# Fitting a minibinder to the side of a PIN domain

The target was a PIN domain-containing protein from Micrococcales, and the sequence used may represent just one domain of it.

Target sequence: MHCIANCKLPSEVAVDTSFVIAALNQGEPHHQEAADFMTRLVDGQSLLIHNRLMEIEFVEVAFKLAVKERHGSKGWPAKRSDGRVRRRAGRLTSDMLSSWKEIKSTTPNLQIELAEVADEVPGIMRKWGLASYDAVHAASAIYGAGGSLVTFDAGFGSVPEKDLQVYIERSRVRSCRIRRGGRLNGP

The site centred on an exposed strand containing Asn109, Leu110 and Ile112, with Pro108 in the loop leading into it. To one side lay a helical surface formed by Glu116, Val117 and Tyr143, and nearby was a patch made of Ser11, Glu12, Gln45 and Leu47. The binder was a 63-residue miniprotein.

Starting binder: MNPKFLAKLAAKGKVILTLNGKEVPIESIKNGEDSPLEEVIFVYEGKEYTLDQLIALAEELAQ

The two are predicted to dock like this:
């Protein structure tokens, strides 16, 4: 795995929802790290590879956030159909899509159509045990981005490095973790 | 970049780069197997370009 805090900037990389949401939303864990790396990618004009699943996942995250705001953690998923939740999720989705559109307008990018990688997804899931949505992002990276993926999902570590180069936040890369005065940051 | 995969997509008209907010439809891709991105050749409007050359072209068109 490559640490986004101090890695060599990749010339092309696939992005997944966990990374893009973290970069766009100040309230996310590791927001600053994600935002800094997104800035490096934009400034360096790295080719961003993406697919429409990420936009679908924006909606799902927006619903989870809207339910949590109004009904707390115990309201999910039962309260997702509430009219006020639906309106709030719509506004959150629009904000995410507008911010992502701005990134796409300033950075080289290529959208991979889901139909073009769909046949590969079941094999990827069986071979490496990835969840369905993760396997879509892995397929986009392998076929569209030379095998490079930036994500905050450590589950991609199950893919051999020769097949997938994972770029992730520093807490997941031992050589990149911050150490303090005889005490380690950890549980 | 996987040039064989992207060449297949380009033949279907499904490789559209977005550069400086401009859509750049790629007609074909030329390069060796497993080439790094900087060595990939994109055919746009009948001419051969690297990605950096297409970015520079898109910057001129945006002005």
């Amino acid at each position: 795995m490559h640490c986004i805090a101090n890695c060599k900037l990749p010339s092309e990389v696939a992005v997944d929802t966990s990374f893009v949401i973290a970069a766009l939303n100040q309230g996310e864990p590791h927001h600053q790290e994600a935002a800094d790396f997104m800035t490096r990618l934009v400034d360096g004009q790295s080719l961003l590879i993406h697919n429409r699943l990420m936009e679908i996942e924006f909606v799902e995250v927006a619903f989870k956030l809207a339910v949590k705001e109004r009904h707390g953690s115990k309201g999910w998923p039962a309260k997702r159909s509430d009219g006020r939740v639906r309106r709030r999720a719509g506004r959150l989705t629009s904000d995410m899509l507008s911010s992502w559109k701005e990134i796409k307008s300033t950075t080289p990018n290529l959208q991979i159509e889901l139909a073009e990688v769909a046949d590969e997804v079941p094999g990827i899931m069986r071979k490496w045990g990835l969840a369905s949505y993760d396997a879509v992002h892995a397929a986009s990276a392998i076929y569209g981005a030379g095998g490079s993926l930036v994500t905050f999902d450590a589950g991609f570590g199950s893919v051999p490095e020769k097949d997938l180069q994972v770029y992730i936040e520093r807490s997941r890369v031992r050589s990149c973790r911050i150490r303090r005065g005889g005490r380690l940051n950890g549980p | 970049m996987n040039p064989k995969f992207l060449a297949k997509l380009a033949a279907k008209g499904k490789v559209i780069l977005t550069l400086n907010g401009k859509e750049v439809p790629i007609e074909s891709i030329k390069n060796g197997e497993d080439s790094p991105l900087e060595e990939v050749i994109f055919v746009y409007e009948g001419k051969e370009y690297t990605l950096d050359q297409l970015i520079a072209l898109a910057e001129e068109l945006a002005q």

Every structure and binding outcome here is a prediction, with no laboratory affinity measurement behind it. A script chose the swaps, and each candidate was built from and compared with the working design, the best one up to that point.

## The binder's first helix and strand

The first candidate, L9I + V15M + L17N, sharply decreased predicted affinity. Binder Leu9 had rested against target Glu116, while Leu17 lay on target Leu110 and Val15 just grazed it. The candidate could not be placed reliably, so its new contacts were unknown. A polar asparagine facing a leucine was a plausible problem, but the three swaps could not be separated.

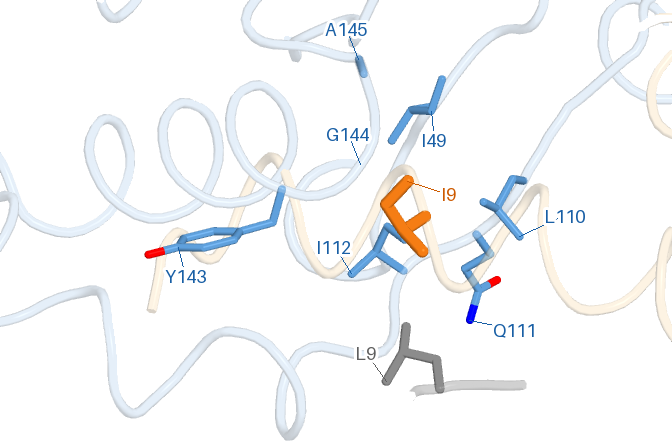
L9I, with the variant laid onto the earlier design's pose, shows the old side chain in gray, the new one in orange and target residues including Leu110, Ile112 and Tyr143 in blue. Each close-up shows one of several predicted models, with close polar atoms joined by dashes; some don't hold up in repeat predictions, and the text doesn't count them.

L6Q + N20S + N31A came out far behind in the prediction, with no dependable binding arrangement. Binder Leu6 had brushed target Leu110, Ile112 and Tyr143, Asn20 had lightly met Gln45 and Ser105, and Asn31 had no lasting partner. Glutamine may have suited Leu6's greasy surroundings poorly, though it was never tried alone.

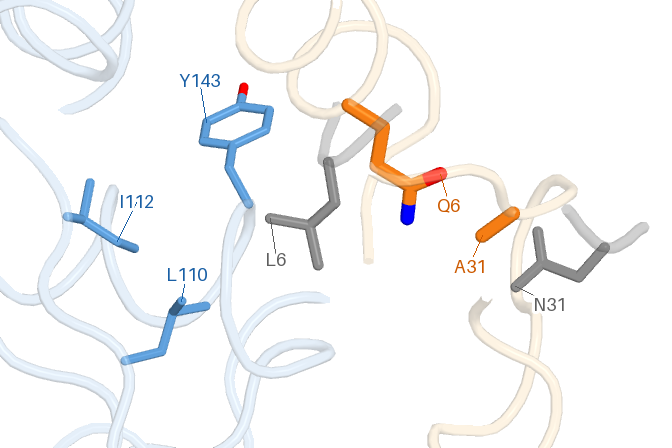
L6Q and N31A are shown with target Leu110, Ile112 and Tyr143.

T18S left predicted affinity about the same. Binder Thr18 had lain against target Asn109 and shared a backbone hydrogen bond with it. Serine kept that bond and traded the packing for another hydrogen bond, while binder Gly21 lost its backbone bond to target Ser105. Threonine's methyl group seemed dispensable, and the starting sequence remained the working design.

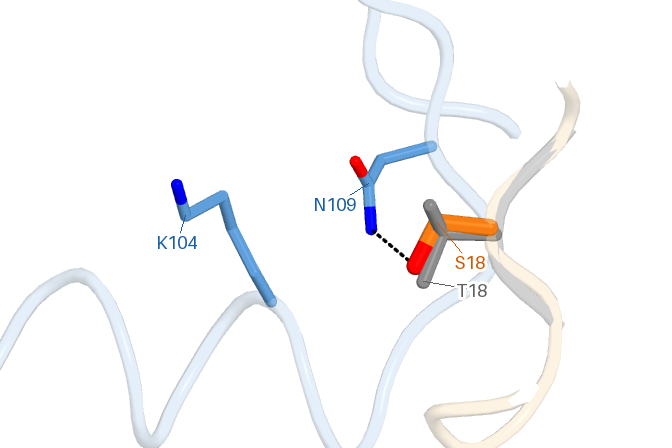
T18S is shown beside target Lys104 and Asn109.

## The flanks of the site

With M1V, the modelled interaction got much weaker, and the complex became uncertain. Binder Met1 had hydrogen-bonded to target Glu12 through its backbone, which valine could in principle also do. That contact therefore did not explain the size of the drop.

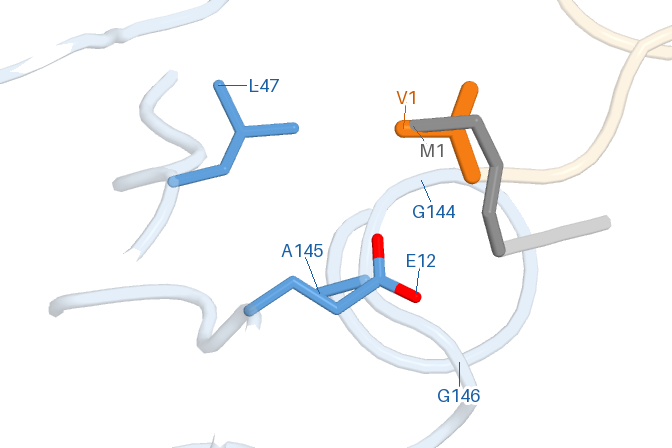
M1V is shown near target Glu12, Leu47 and Gly144 to Gly146.

L9F + I16M + L17V was predicted to diminish binding greatly. Binder Leu9 and Leu17 had covered target Glu116 and Leu110, with Ile16 skimming Asn109 and Leu110. No trustworthy placement emerged for their replacements. All three were still hydrophobic, suggesting that shape mattered as well as greasiness.

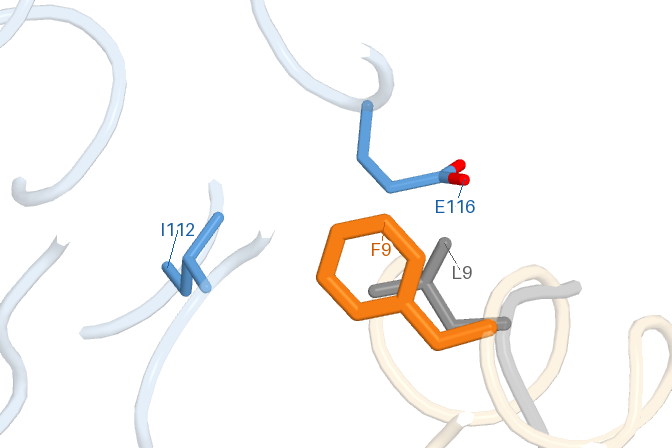
L9F is shown with target Ile112 and Glu116.

Predicted affinity fell steeply with I55Q. Ile55, in the binder's second helix, had sat against target Pro108, and the glutamine version had no convincing fit. Proline's ring offers a nonpolar surface, which probably favored isoleucine over an amide needing hydrogen-bond partners.

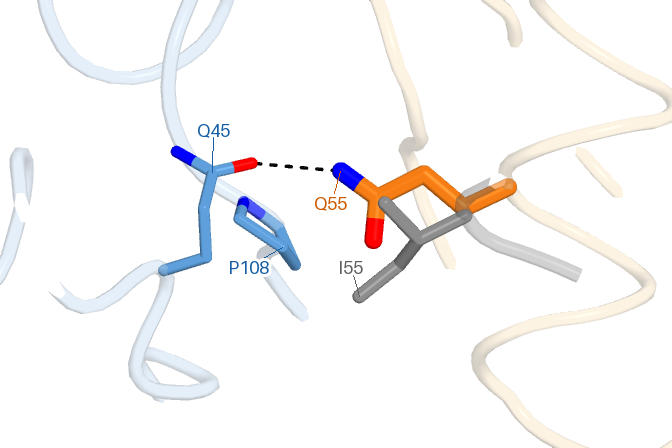
I55Q is shown beside target Gln45 and Pro108.

F5V + L9K + L37H also finished far behind in the prediction. Binder Phe5 had spanned target Glu116, Val117 and Tyr143, Leu9 had touched Glu116, and Leu37 had nestled among Ser11, Glu12 and Leu47. Lysine near a glutamate might look attractive, but the set also shrank an aromatic side chain and made two hydrophobic ones polar. Without a reliable complex, their individual effects stayed unclear.

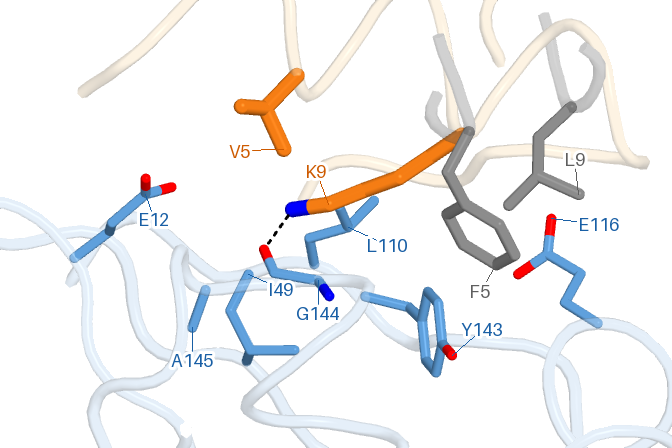
L9K and F5V are shown with target residues including Glu12, Leu110, Glu116 and Tyr143.

## The paired strands and their surroundings

T18Q increased predicted affinity and became the working design. Like threonine, binder Gln18 both rested on target Asn109 and bonded to its backbone. Elsewhere, binder Leu51 came into contact with target Leu47, while Lys14 lost its salt bridge to target Glu113. A small shift in seating may have helped, since the contacts at position 18 did not explain the gain.

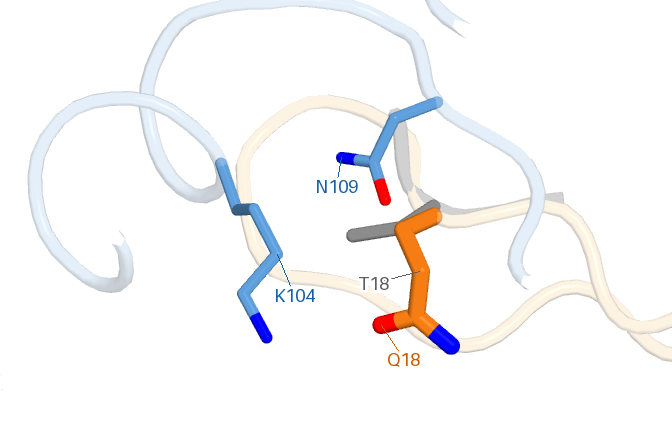
T18Q is shown alongside target Lys104 and Asn109.

G32K made no appreciable difference to predicted binding and was not kept. Neither glycine nor lysine at this binder loop position held a steady contact with the target, so the added charge apparently had nothing to engage.

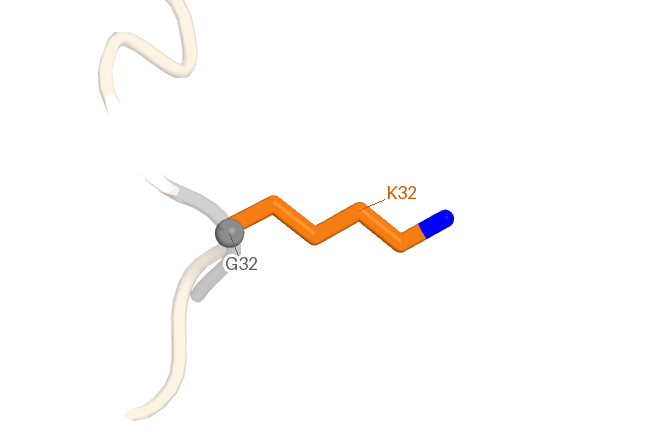
G32K is shown with no target residue close enough to be drawn.

The modelled interaction weakened drastically with L19F. Binder Leu19 had fitted against target Pro108, whereas the phenylalanine candidate could not be positioned with confidence. Aromatic rings often stack well on proline, but this one may have been too bulky for the space.

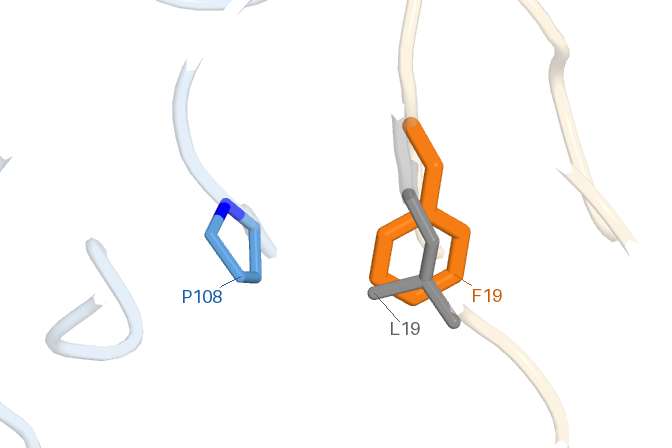
L19F is shown next to target Pro108.

K12P brought a large decrease in predicted affinity and left the binding geometry unresolved. Binder Lys12 had formed a salt bridge with target Glu116. Proline removed the positive charge and, lacking a backbone NH, could also have distorted the first helix.

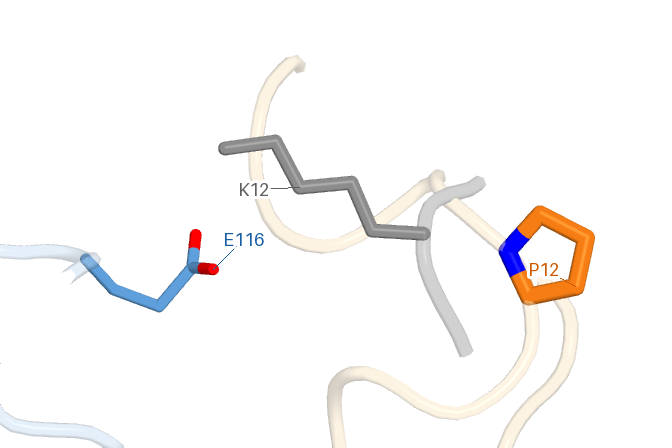
K12P is shown with target Glu116.

L17V, this time alone, came out far behind in the prediction. Binder Leu17 had made firm contact with target Leu110, but valine only skimmed Leu47, Asn109 and Leu110. It was probably too short to fill the gap. This swap could have accounted for the earlier result with L9F + I16M + L17V, leaving the effects of the other two open.

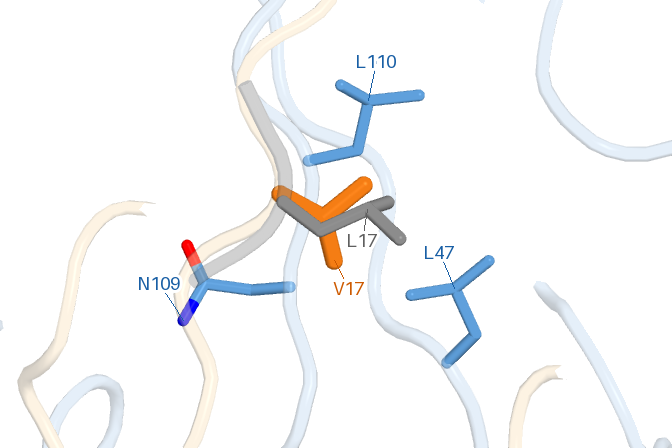
L17V is shown facing target Leu47, Asn109 and Leu110.

## Around target Tyr143 and Leu47

F5H + Q18I + K30N was predicted to diminish binding severely and gave no credible complex. Binder Phe5 had covered target Glu116, Val117 and Tyr143, Gln18 had paired with Asn109, and Lys30 had no regular partner. The smaller, more polar histidine or the branched isoleucine could have been responsible.

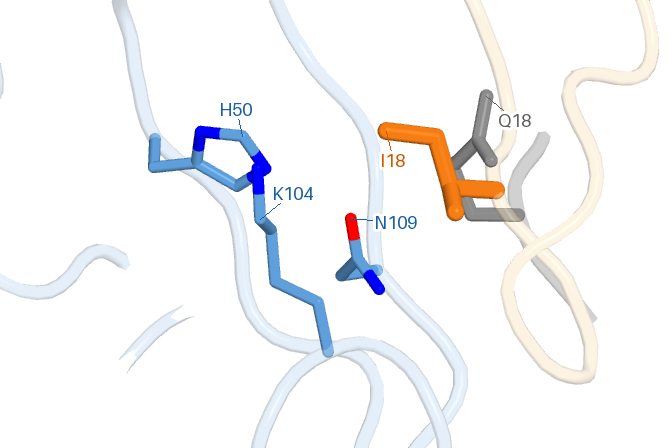
Q18I is shown near target His50, Lys104 and Asn109.

For F5Y + Q18S + Q53E, predicted affinity decreased greatly. Binder Tyr5 kept phenylalanine's contact with target Tyr143 but not those with Glu116 and Val117. Ser18 retained only the backbone bond to target Asn109, and position 53 stayed clear of the target. Binder Lys14 regained its bridge to Glu113, but Leu51 left target Leu47 and Asn2 lost a backbone bond to Tyr143. Giving up Gln18 plausibly contributed, although no swap was isolated.

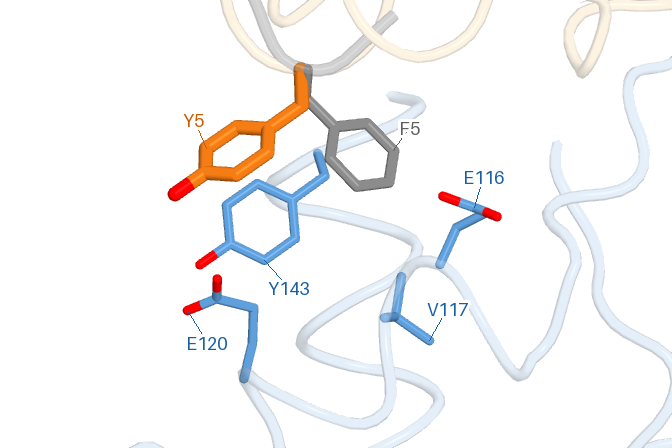
F5Y is shown with target Glu116, Val117, Glu120 and Tyr143.

F5Y + N31A + L51Y strengthened the modelled interaction, and all three swaps joined Gln18 in the working design. Binder Tyr5 again lay against target Tyr143, now also hydrogen-bonding to the backbone of Glu116. Where Leu51 had met only target Leu47, Tyr51 also reached Pro108 and hydrogen-bonded to the backbones of Gln45 and Leu47. Position 31 remained out of contact.

Binder Lys14 also recovered its bridge to target Glu113 and Glu38 gained a hydrogen bond to Ser11, while Asn2 lost its backbone bond to Tyr143. Tyrosine's combination of ring and hydroxyl may have suited these nonpolar patches edged with backbone groups. Still, no single swap could take the credit, and F5Y had now appeared in both a loss and a gain.

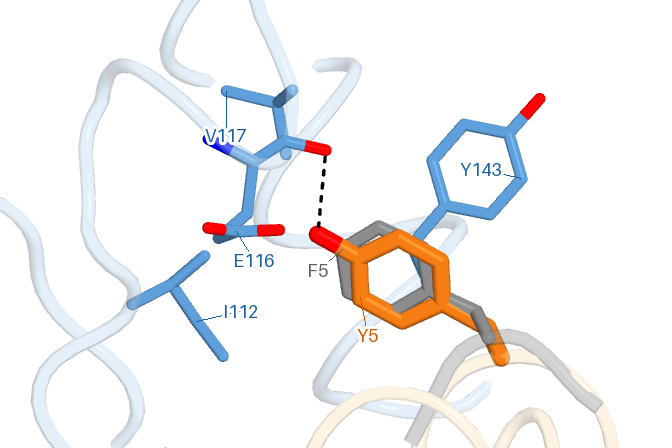
F5Y is shown among target Ile112, Glu116, Val117 and Tyr143.

L6I was predicted to boost binding and was carried forward. Binder Leu6 had lightly touched target Leu110, Ile112, Tyr143 and Gly144, whereas isoleucine brushed only the last two. Binder Asn2 recovered its backbone bond to Tyr143, and Lys14 settled against target Glu116. The benefit was probably indirect, with the new branching letting the first helix sit better.

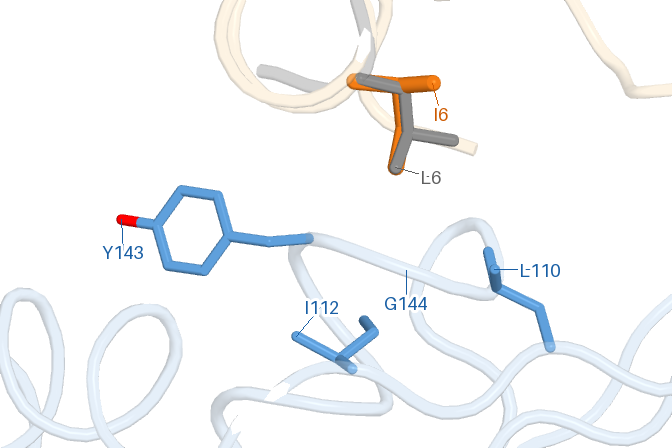
L6I is shown near target Leu110, Ile112, Tyr143 and Gly144.

## The whole interface

The best design overall carried F5Y + L6I + T18Q + N31A + L51Y. It came out far ahead of the start in the prediction, with a confidently modelled interface.

Final binder: MNPKYIAKLAAKGKVILQLNGKEVPIESIKAGEDSPLEEVIFVYEGKEYTYDQLIALAEELAQ

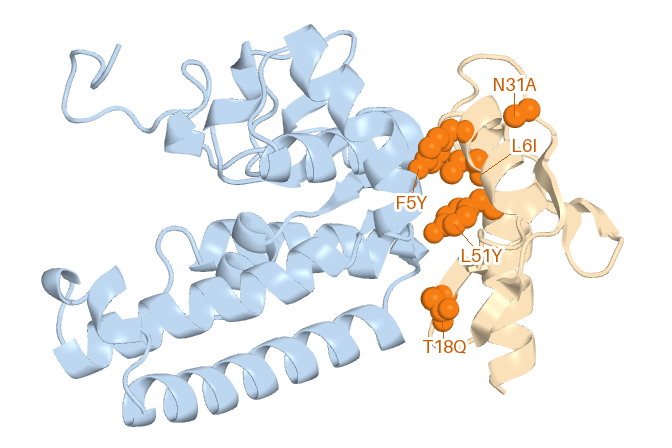
The final complex shows the target in pale blue, the binder in pale orange and the side chains that differ from the start as orange spheres.

## What this target wants from a binder

The predictions favored a binder strand paired with target Asn109, with glutamine preferred over threonine at binder position 18. Around it they favored closely fitting aliphatic side chains: Leu17 on target Leu110, and Leu19 and Ile55 on Pro108. Shortening Leu17, enlarging Leu19 or making Ile55 polar each carried a large predicted cost.

On the binder's first helix, the favored arrangement put an aromatic residue at 5 against target Tyr143, isoleucine at 6 and leucine at 9. Lys12 and Lys14 supplied positive charge for target Glu116 and Glu113. By target Leu47, the best model used binder Leu37 and Tyr51, the latter also bonding to the backbone of Gln45. The evidence for positions 5, 9, 37 and 51 came only from combined swaps, and Lys14 was never varied.

The predictions also argued against proline at binder position 12 and valine in place of Met1, while a lysine away from the interface at 32 offered nothing.